Engineer: A tyrosine on one strand of the target hydrogen-bonds to the binder's helical backbone, in the middle of the site. The target is a glyoxalase family protein from Pararhodospirillum photometricum: MPMDHGHFCWNELLTWDIDAAKAFYATLYGWTYDASGRDDGYWIAWNNGQPAAGLFQMTPERFAGVPAHWFAYIADQDVDASLARLVAQGGTVVRESFVVGDMRMAIVRDAGGAFFGLCQKLGDEA

The starting design is a 71-residue minibinder: QEEELEKLLRKLLIKLLRKYQDEVEKDPEFPAAAPGPGSDEYYFYILSVFAAAVQEYKSLRKKLKKKLKKQ

A model of the two together, with the target as the first chain:
């Protein structure tokens, strides 16, 4: 089954205090966590046996002045076609499309300047 | 038995995250970690790698669950 085109498919929290964030969402929603990155503070939040979100600890040397925020991904059936269309609509391409495993990804801004990611599942049916 | 399957599936996700992080960090196009004009691009790039691993995990989990229902 392909991902649902035009729907959000993943969300990542960028935070300055990952321990406080983990406690906050555990209290509010019962999230539990696995550490998943090497020495870099990325965690997968789990809810009801399924991944709920990624949590990422920002560091001053890379992120000075960046407020804590959520970063979203939208599923897209043809990322390269959508990149051409979004530029015509006032969006910007921040990172050209690239492949990780069987996913094509891109990073963009919308017409108002909001960052988000695009995700396309490649060749799954083959 | 289902609890054991879920434990294995969680381990699969961690393996995918590590694999893709290792592959990206060897990529000559991997952006520098230092703050500056490219720093937004760096953190979105590495975070998108984790998002991709999660999507692959979801696809594999769905296929495995479908296969087990046929048994």

Analyst: That is target Tyr73. The binder's second helix crosses it and the surrounding, largely hydrophobic strands, while the first helix covers target Ile44 and Trp46. All structures and outcomes here are computed predictions, with no assay behind them. Each mutant is compared with the reference, the best design so far.

Engineer: Is the mutant with E29V, S39D, D40Y and V49I worse at binding than the starting design?

Analyst: No, it is predicted to be better, and becomes the reference. Binder Asp40 has no stable partner, whereas Tyr40 rests against target Phe115. That aromatic pairing plausibly helps, since the other mutations add no contacts, but it is not tested alone.

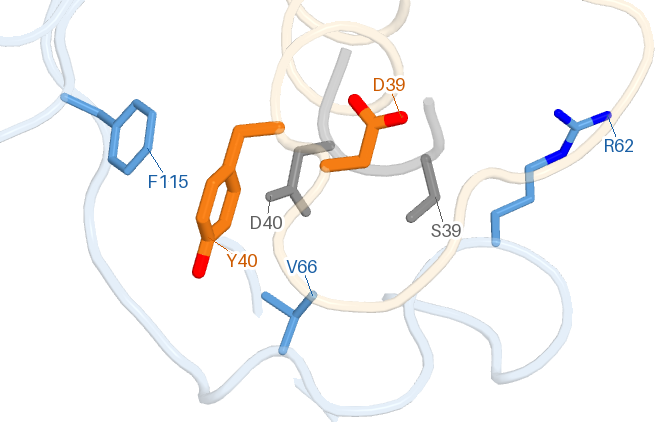
D40Y and S39D near target Arg62, Val66 and Phe115, with old side chains gray, new ones orange and target residues blue. Only one of the repeated predictions is pictured each time, with dashes for its possible hydrogen bonds; some don't hold up in repeat predictions, and the text doesn't count them.

Engineer: How would you describe the impact of L9Y, L17D, F50Y and S59W on binding?

Analyst: Strongly negative, by prediction. The mutant has no reliably placed complex, so its contacts are unknown. Binder Leu17 normally lies against target Ser36 and Ile44, and burying a charged aspartate there is a plausible cause.

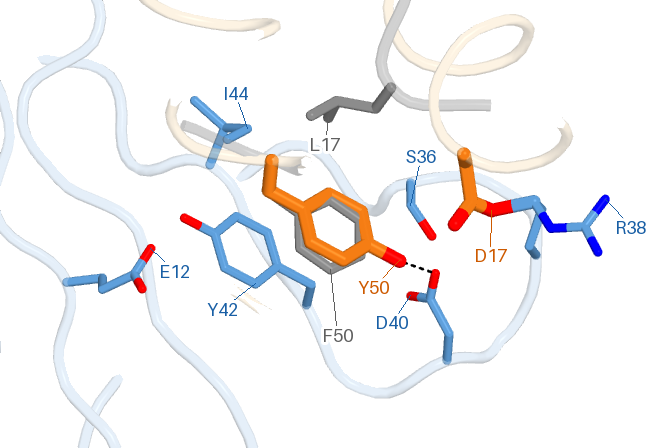
F50Y and L17D with target Ser36, Asp40, Tyr42 and Ile44.

Engineer: What happens to affinity when E6S, P35Q, Y42L and K62L are introduced?

Analyst: Predicted affinity falls. Binder Tyr42, early in the second helix, leans on target Arg62 and hydrogen-bonds to it; leucine does neither and only grazes target Arg95. That may be the cost, as the other mutated positions hardly reach the target.

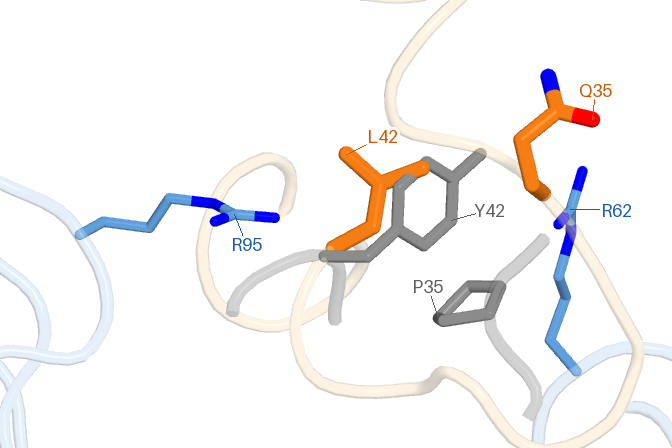
Y42L and P35Q with target Arg62 and Arg95.

Engineer: Is binding worse or better with L17M, F44L, F50Y and Q55L?

Analyst: Better in the prediction, and all four are carried forward. Binder Met17 extends to target Tyr42, and binder Tyr50 keeps its ring contacts while adding a hydrogen bond to target Asp40. Binder Leu55 trades a hydrogen bond to target Cys9's backbone for nonpolar contact with target Cys119, while binder Leu44 keeps the phenylalanine's partners. The credit cannot be divided among them.

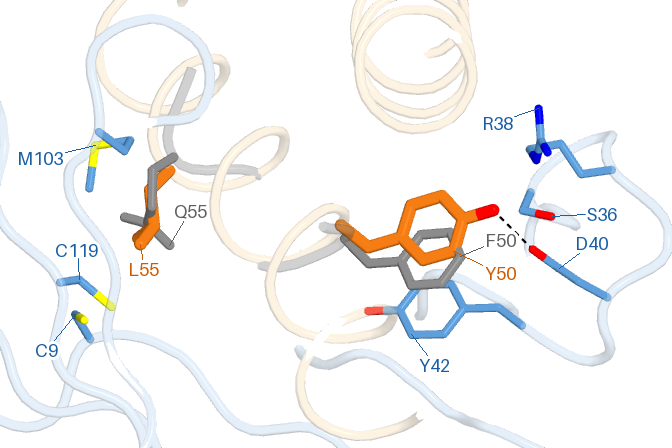
Q55L and F50Y with target Cys9, Asp40, Tyr42, Met103 and Cys119.

Engineer: Relative to the reference, would Y45Q, L47G, S48A and K58M raise or lower binding?

Analyst: Neither; binding is expected to stay about the same, so the reference stands. Binder Gly47 gives up side-chain packing but gains a backbone hydrogen bond to target Tyr73. Binder Gln45 loses target Phe98, while binder Ala48 reaches target Ile107 and binder Met58 settles against target Trp10 and Pro51. Gains and losses may cancel.

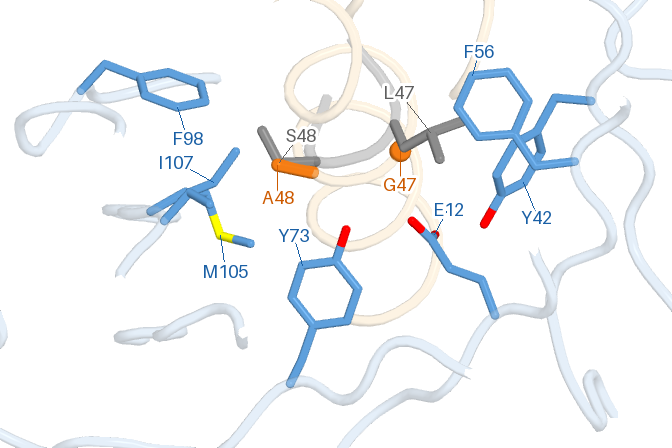
S48A and L47G with target Phe56, Tyr73 and Ile107.

Engineer: Is the mutant with L13V, L47M, E56D and K58E a stronger binder?

Analyst: No, it is modelled as weaker. The shorter binder Val13 loses target Ile44, and binder Glu58 no longer brushes target Cys9 and Trp10. Binder Met47 adds target Glu12 to its neighbours, and binder Asp56 gains a salt bridge to target Lys121, but these apparently do not compensate.

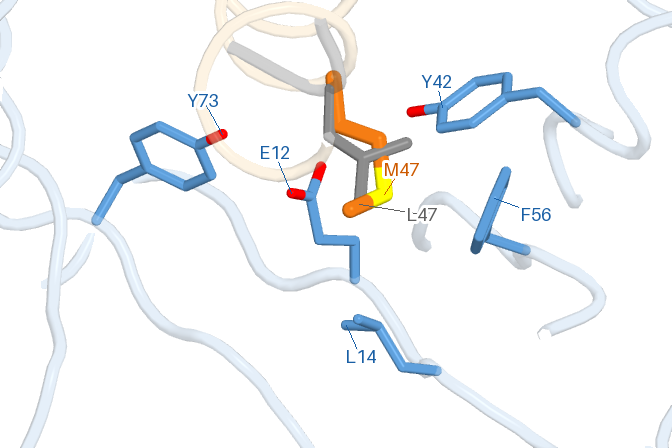
L47M with target Glu12, Leu14, Tyr42 and Phe56.

Engineer: Is the mutant with L47G and K58R worse at binding than the reference?

Analyst: No, it is predicted to be better, and becomes the reference. Binder Gly47 again exchanges contact with target Leu14, Tyr42 and Phe56 for the backbone bond to target Tyr73, perhaps letting the helix sit closer. Where lysine makes only glancing contact, binder Arg58 hydrogen-bonds to target Cys9's backbone and lies against target Trp10. Arginine's flat, charged end suits both jobs, though neither mutation is isolated.

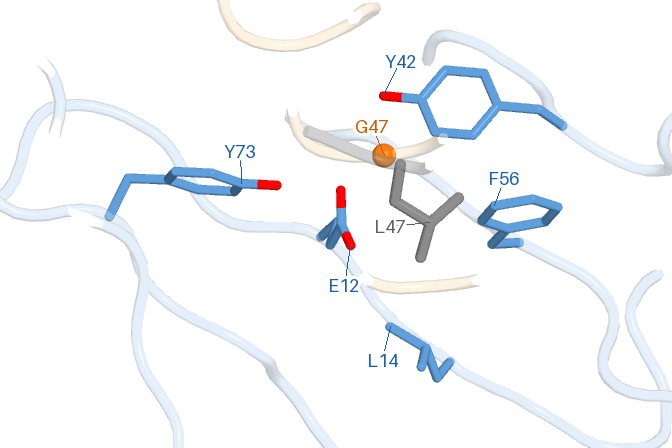
L47G with target Leu14, Tyr42, Phe56 and Tyr73.

Engineer: What is the impact of Q1S, P35A, G38D and R58M?

Analyst: Negative, most likely, on the computed evidence. Binder Met58 keeps contact with target Trp10 but cannot donate the hydrogen bond to target Cys9. In the binder's connecting loop, Gly38's backbone bond and Asp39's salt bridge to target Arg62 both disappear. Either region could be responsible.

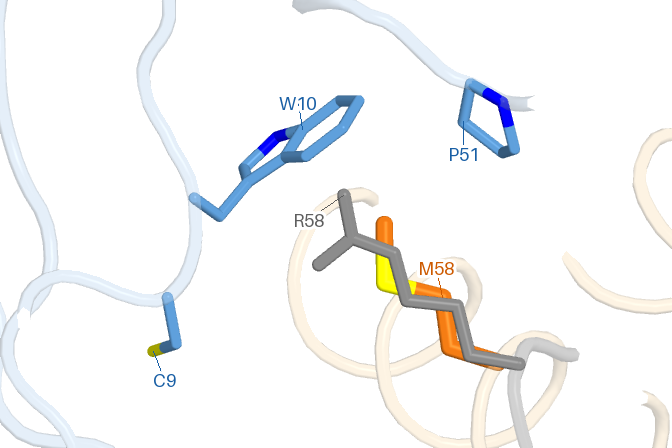
R58M with target Cys9, Trp10 and Pro51.

Engineer: What happens to affinity with R10I, Q21E, E25T and A32Y?

Analyst: Predicted affinity falls sharply. Binder Ile10 still touches target Trp46 but lacks arginine's hydrogen bond to target Thr32 and salt bridge to target Asp34. Binder Thr25 drops the salt bridge to target Arg38, which binder Glu21 scarcely reaches. Together, these losses may loosen the first helix.

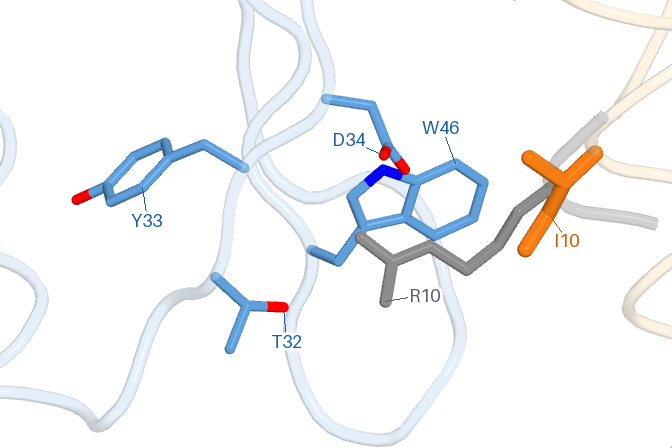
R10I with target Thr32, Asp34 and Trp46.

Engineer: Is binding worse or better with V29A, P35K, Y43L and S48N?

Analyst: Far worse, as modelled. Binder Tyr43 spans target Leu14, Phe56, Met58, Pro60 and Phe63 and hydrogen-bonds to target Thr59; leucine retains only the phenylalanines. Binder Asn48 adds a hydrogen bond to target Tyr73, but its extra bulk may fit poorly where the backbone runs so close.

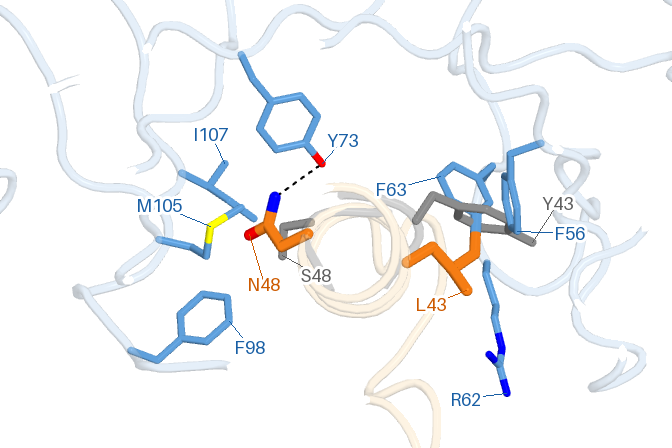
Y43L and S48N with target Phe56, Phe63, Tyr73 and Met105.

Engineer: Would L13F, P31G, D39E and R58Q be expected to raise or lower binding?

Analyst: They are expected to lower it greatly. Binder Gln58 loses the bond to target Cys9 and only skims target Trp10. Binder Glu39 meets target Arg62 through the backbone instead of a salt bridge, and binder Phe13 loses target Pro51. The damage may be cumulative.

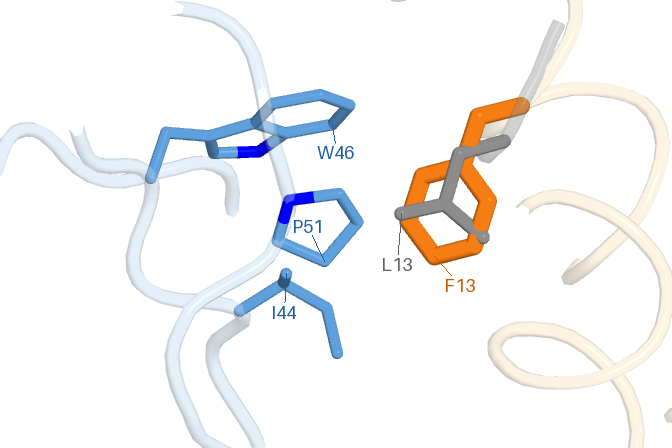
L13F with target Ile44, Trp46 and Pro51.

Engineer: Is the mutant with Y45Q and I46M a stronger binder?

Analyst: No, it is predicted to be much weaker. Binder Gln45 hydrogen-bonds to target Arg95 but loses the aromatic contact with target Phe98. Binder Met46 keeps target Phe56 and extends to target Asp40, while the binder's loop loses bonds to target Arg62 and Arg95. Y45Q also appears in an earlier neutral mutant, so I46M or the combination may be to blame.

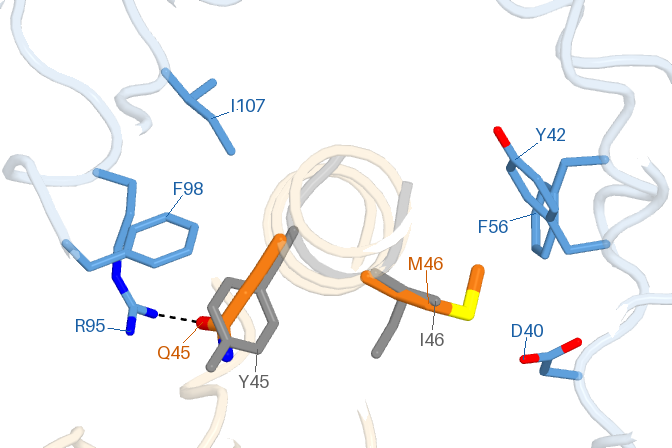
Y45Q and I46M with target Asp40, Phe56, Arg95 and Phe98.

Engineer: Does the mutant with R10K, A33S, P37F and R58S bind worse than the reference?

Analyst: Yes, it is computed to be worse. Binder Lys10 keeps the salt bridge to target Asp34 but loses target Thr32. Binder Ser58 reaches neither target Cys9 nor Trp10, a loss that may outweigh binder Phe37's new contact with target Arg109 and Phe115.

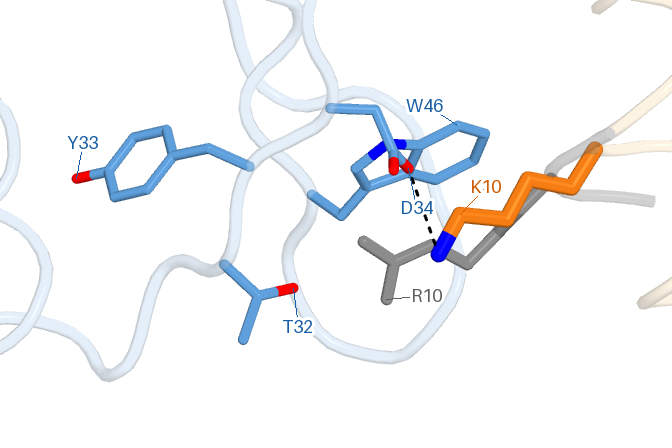
R10K with target Thr32, Asp34 and Trp46.

Engineer: How would you describe the impact of E23T and Y43L?

Analyst: Negative, according to the prediction. Binder Leu43 keeps some hydrophobic contact but again forfeits the hydrogen bonds to target Thr59. Binder Thr23 also loses a bond to target Gly101's backbone. Both mutants with Y43L fare worse, suggesting that this pocket prefers a ring with a polar tip.

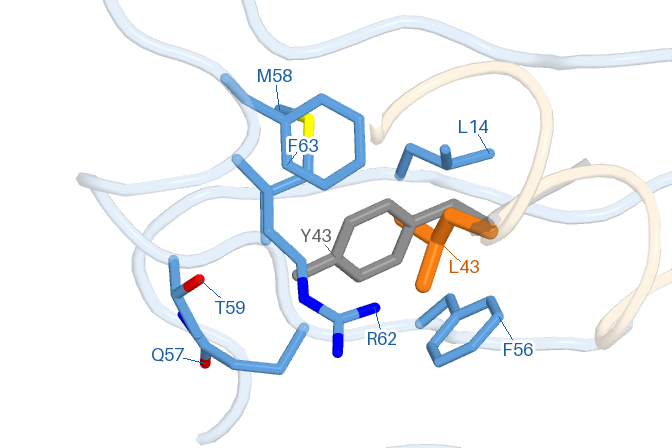
Y43L with target Leu14, Phe56, Thr59 and Phe63.

Engineer: What happens to affinity when D39S, Y40P, L55Q and R58K are introduced?

Analyst: Modelled affinity drops steeply. In the reference, binder Tyr40 nestles among target Leu14, Phe63, His69 and Phe115, hydrogen-bonding to the histidine; proline loses nearly all of that. Binder Ser39 loses target Arg62. Binder Gln55 and Lys58 both bond to target Cys9, but give up target Cys119 and Trp10, respectively. Any of these losses may contribute.

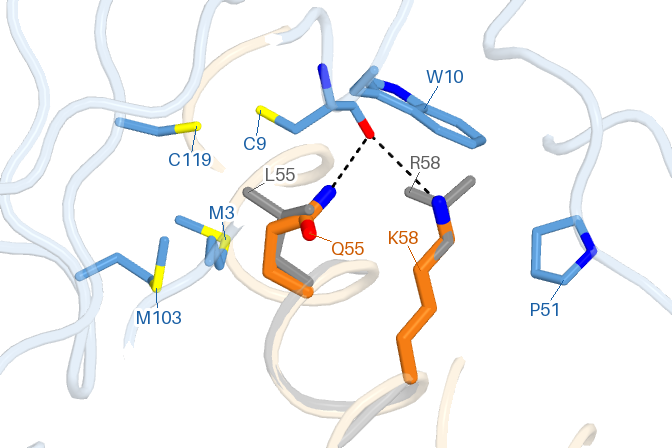
L55Q and R58K with target Cys9, Trp10, Met103 and Cys119.

Engineer: Is binding worse or better with R10Q, E23G, A32I and E56D?

Analyst: Neither; predicted binding is about unchanged, and the reference stays. Binder Gln10 loses the bonds to target Thr32 and Asp34, and binder Gly23 the bond to target Gly101. Meanwhile, binder Asp56 gains a salt bridge to target Lys121, and binder Ile32 a backbone bond to target Arg95. Either the gains compensate or the lost bonds matter little.

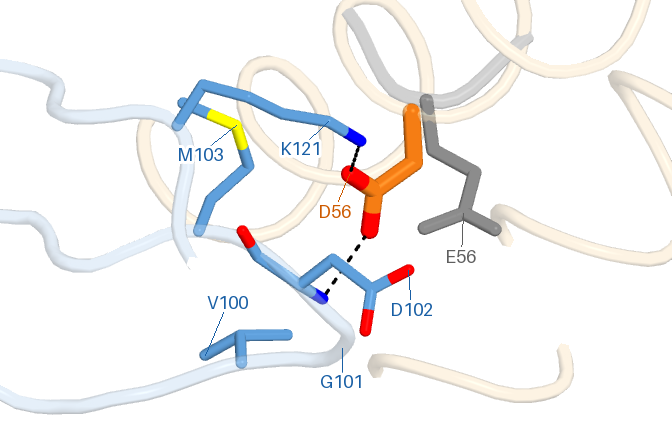
E56D with target Asp102, Met103 and Lys121.

Engineer: Which design is best overall?

Analyst: The one carrying E29V, S39D, D40Y and V49I, then L17M, F44L, F50Y and Q55L, then L47G and K58R. It is predicted to bind far better than the start, with a confidently modelled interface: QEEELEKLLRKLLIKLMRKYQDEVEKDPVFPAAAPGPGDYEYYLYIGSIYAAAVLEYRSLRKKLKKKLKKQ

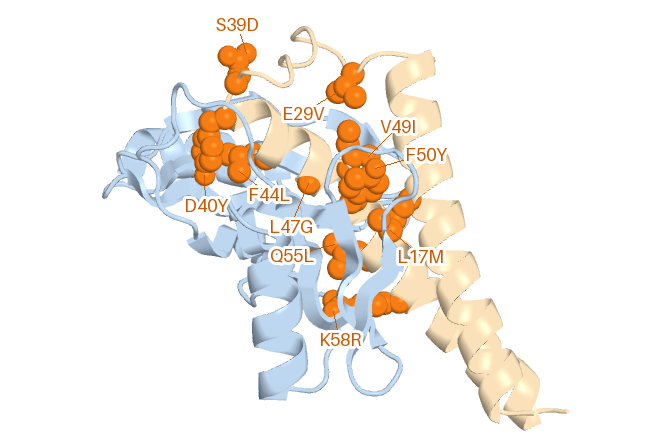
The final complex, with the target pale blue, the binder pale orange and side chains that differ from the start as orange spheres.

Engineer: What does this target want from a binder?

Analyst: The predictions favor a second helix with small residues at its centre and larger ones on either side, although every preference is inferred from grouped mutations. Binder Gly47 and Ser48 present their backbone to target Tyr73. Binder Tyr40, Tyr43 and Tyr50 combine ring packing with hydrogen bonds to target His69, Thr59 and Asp40, respectively. Binder Leu44, Tyr45, Ile46 and Leu55 cover hydrophobic patches, and at binder position 58, arginine is the only residue tried that holds both target Cys9 and Trp10.

On the first helix, they favor nonpolar Leu13 and Met17 over target Ile44. Acidic binder residues suit target Arg38 and Arg62, while the salt bridge from binder Arg10 appears replaceable. They argue against a charge at binder position 17, removing the rings at 40 or 43, replacing Arg58, or stripping several polar contacts from the first helix or loop at once.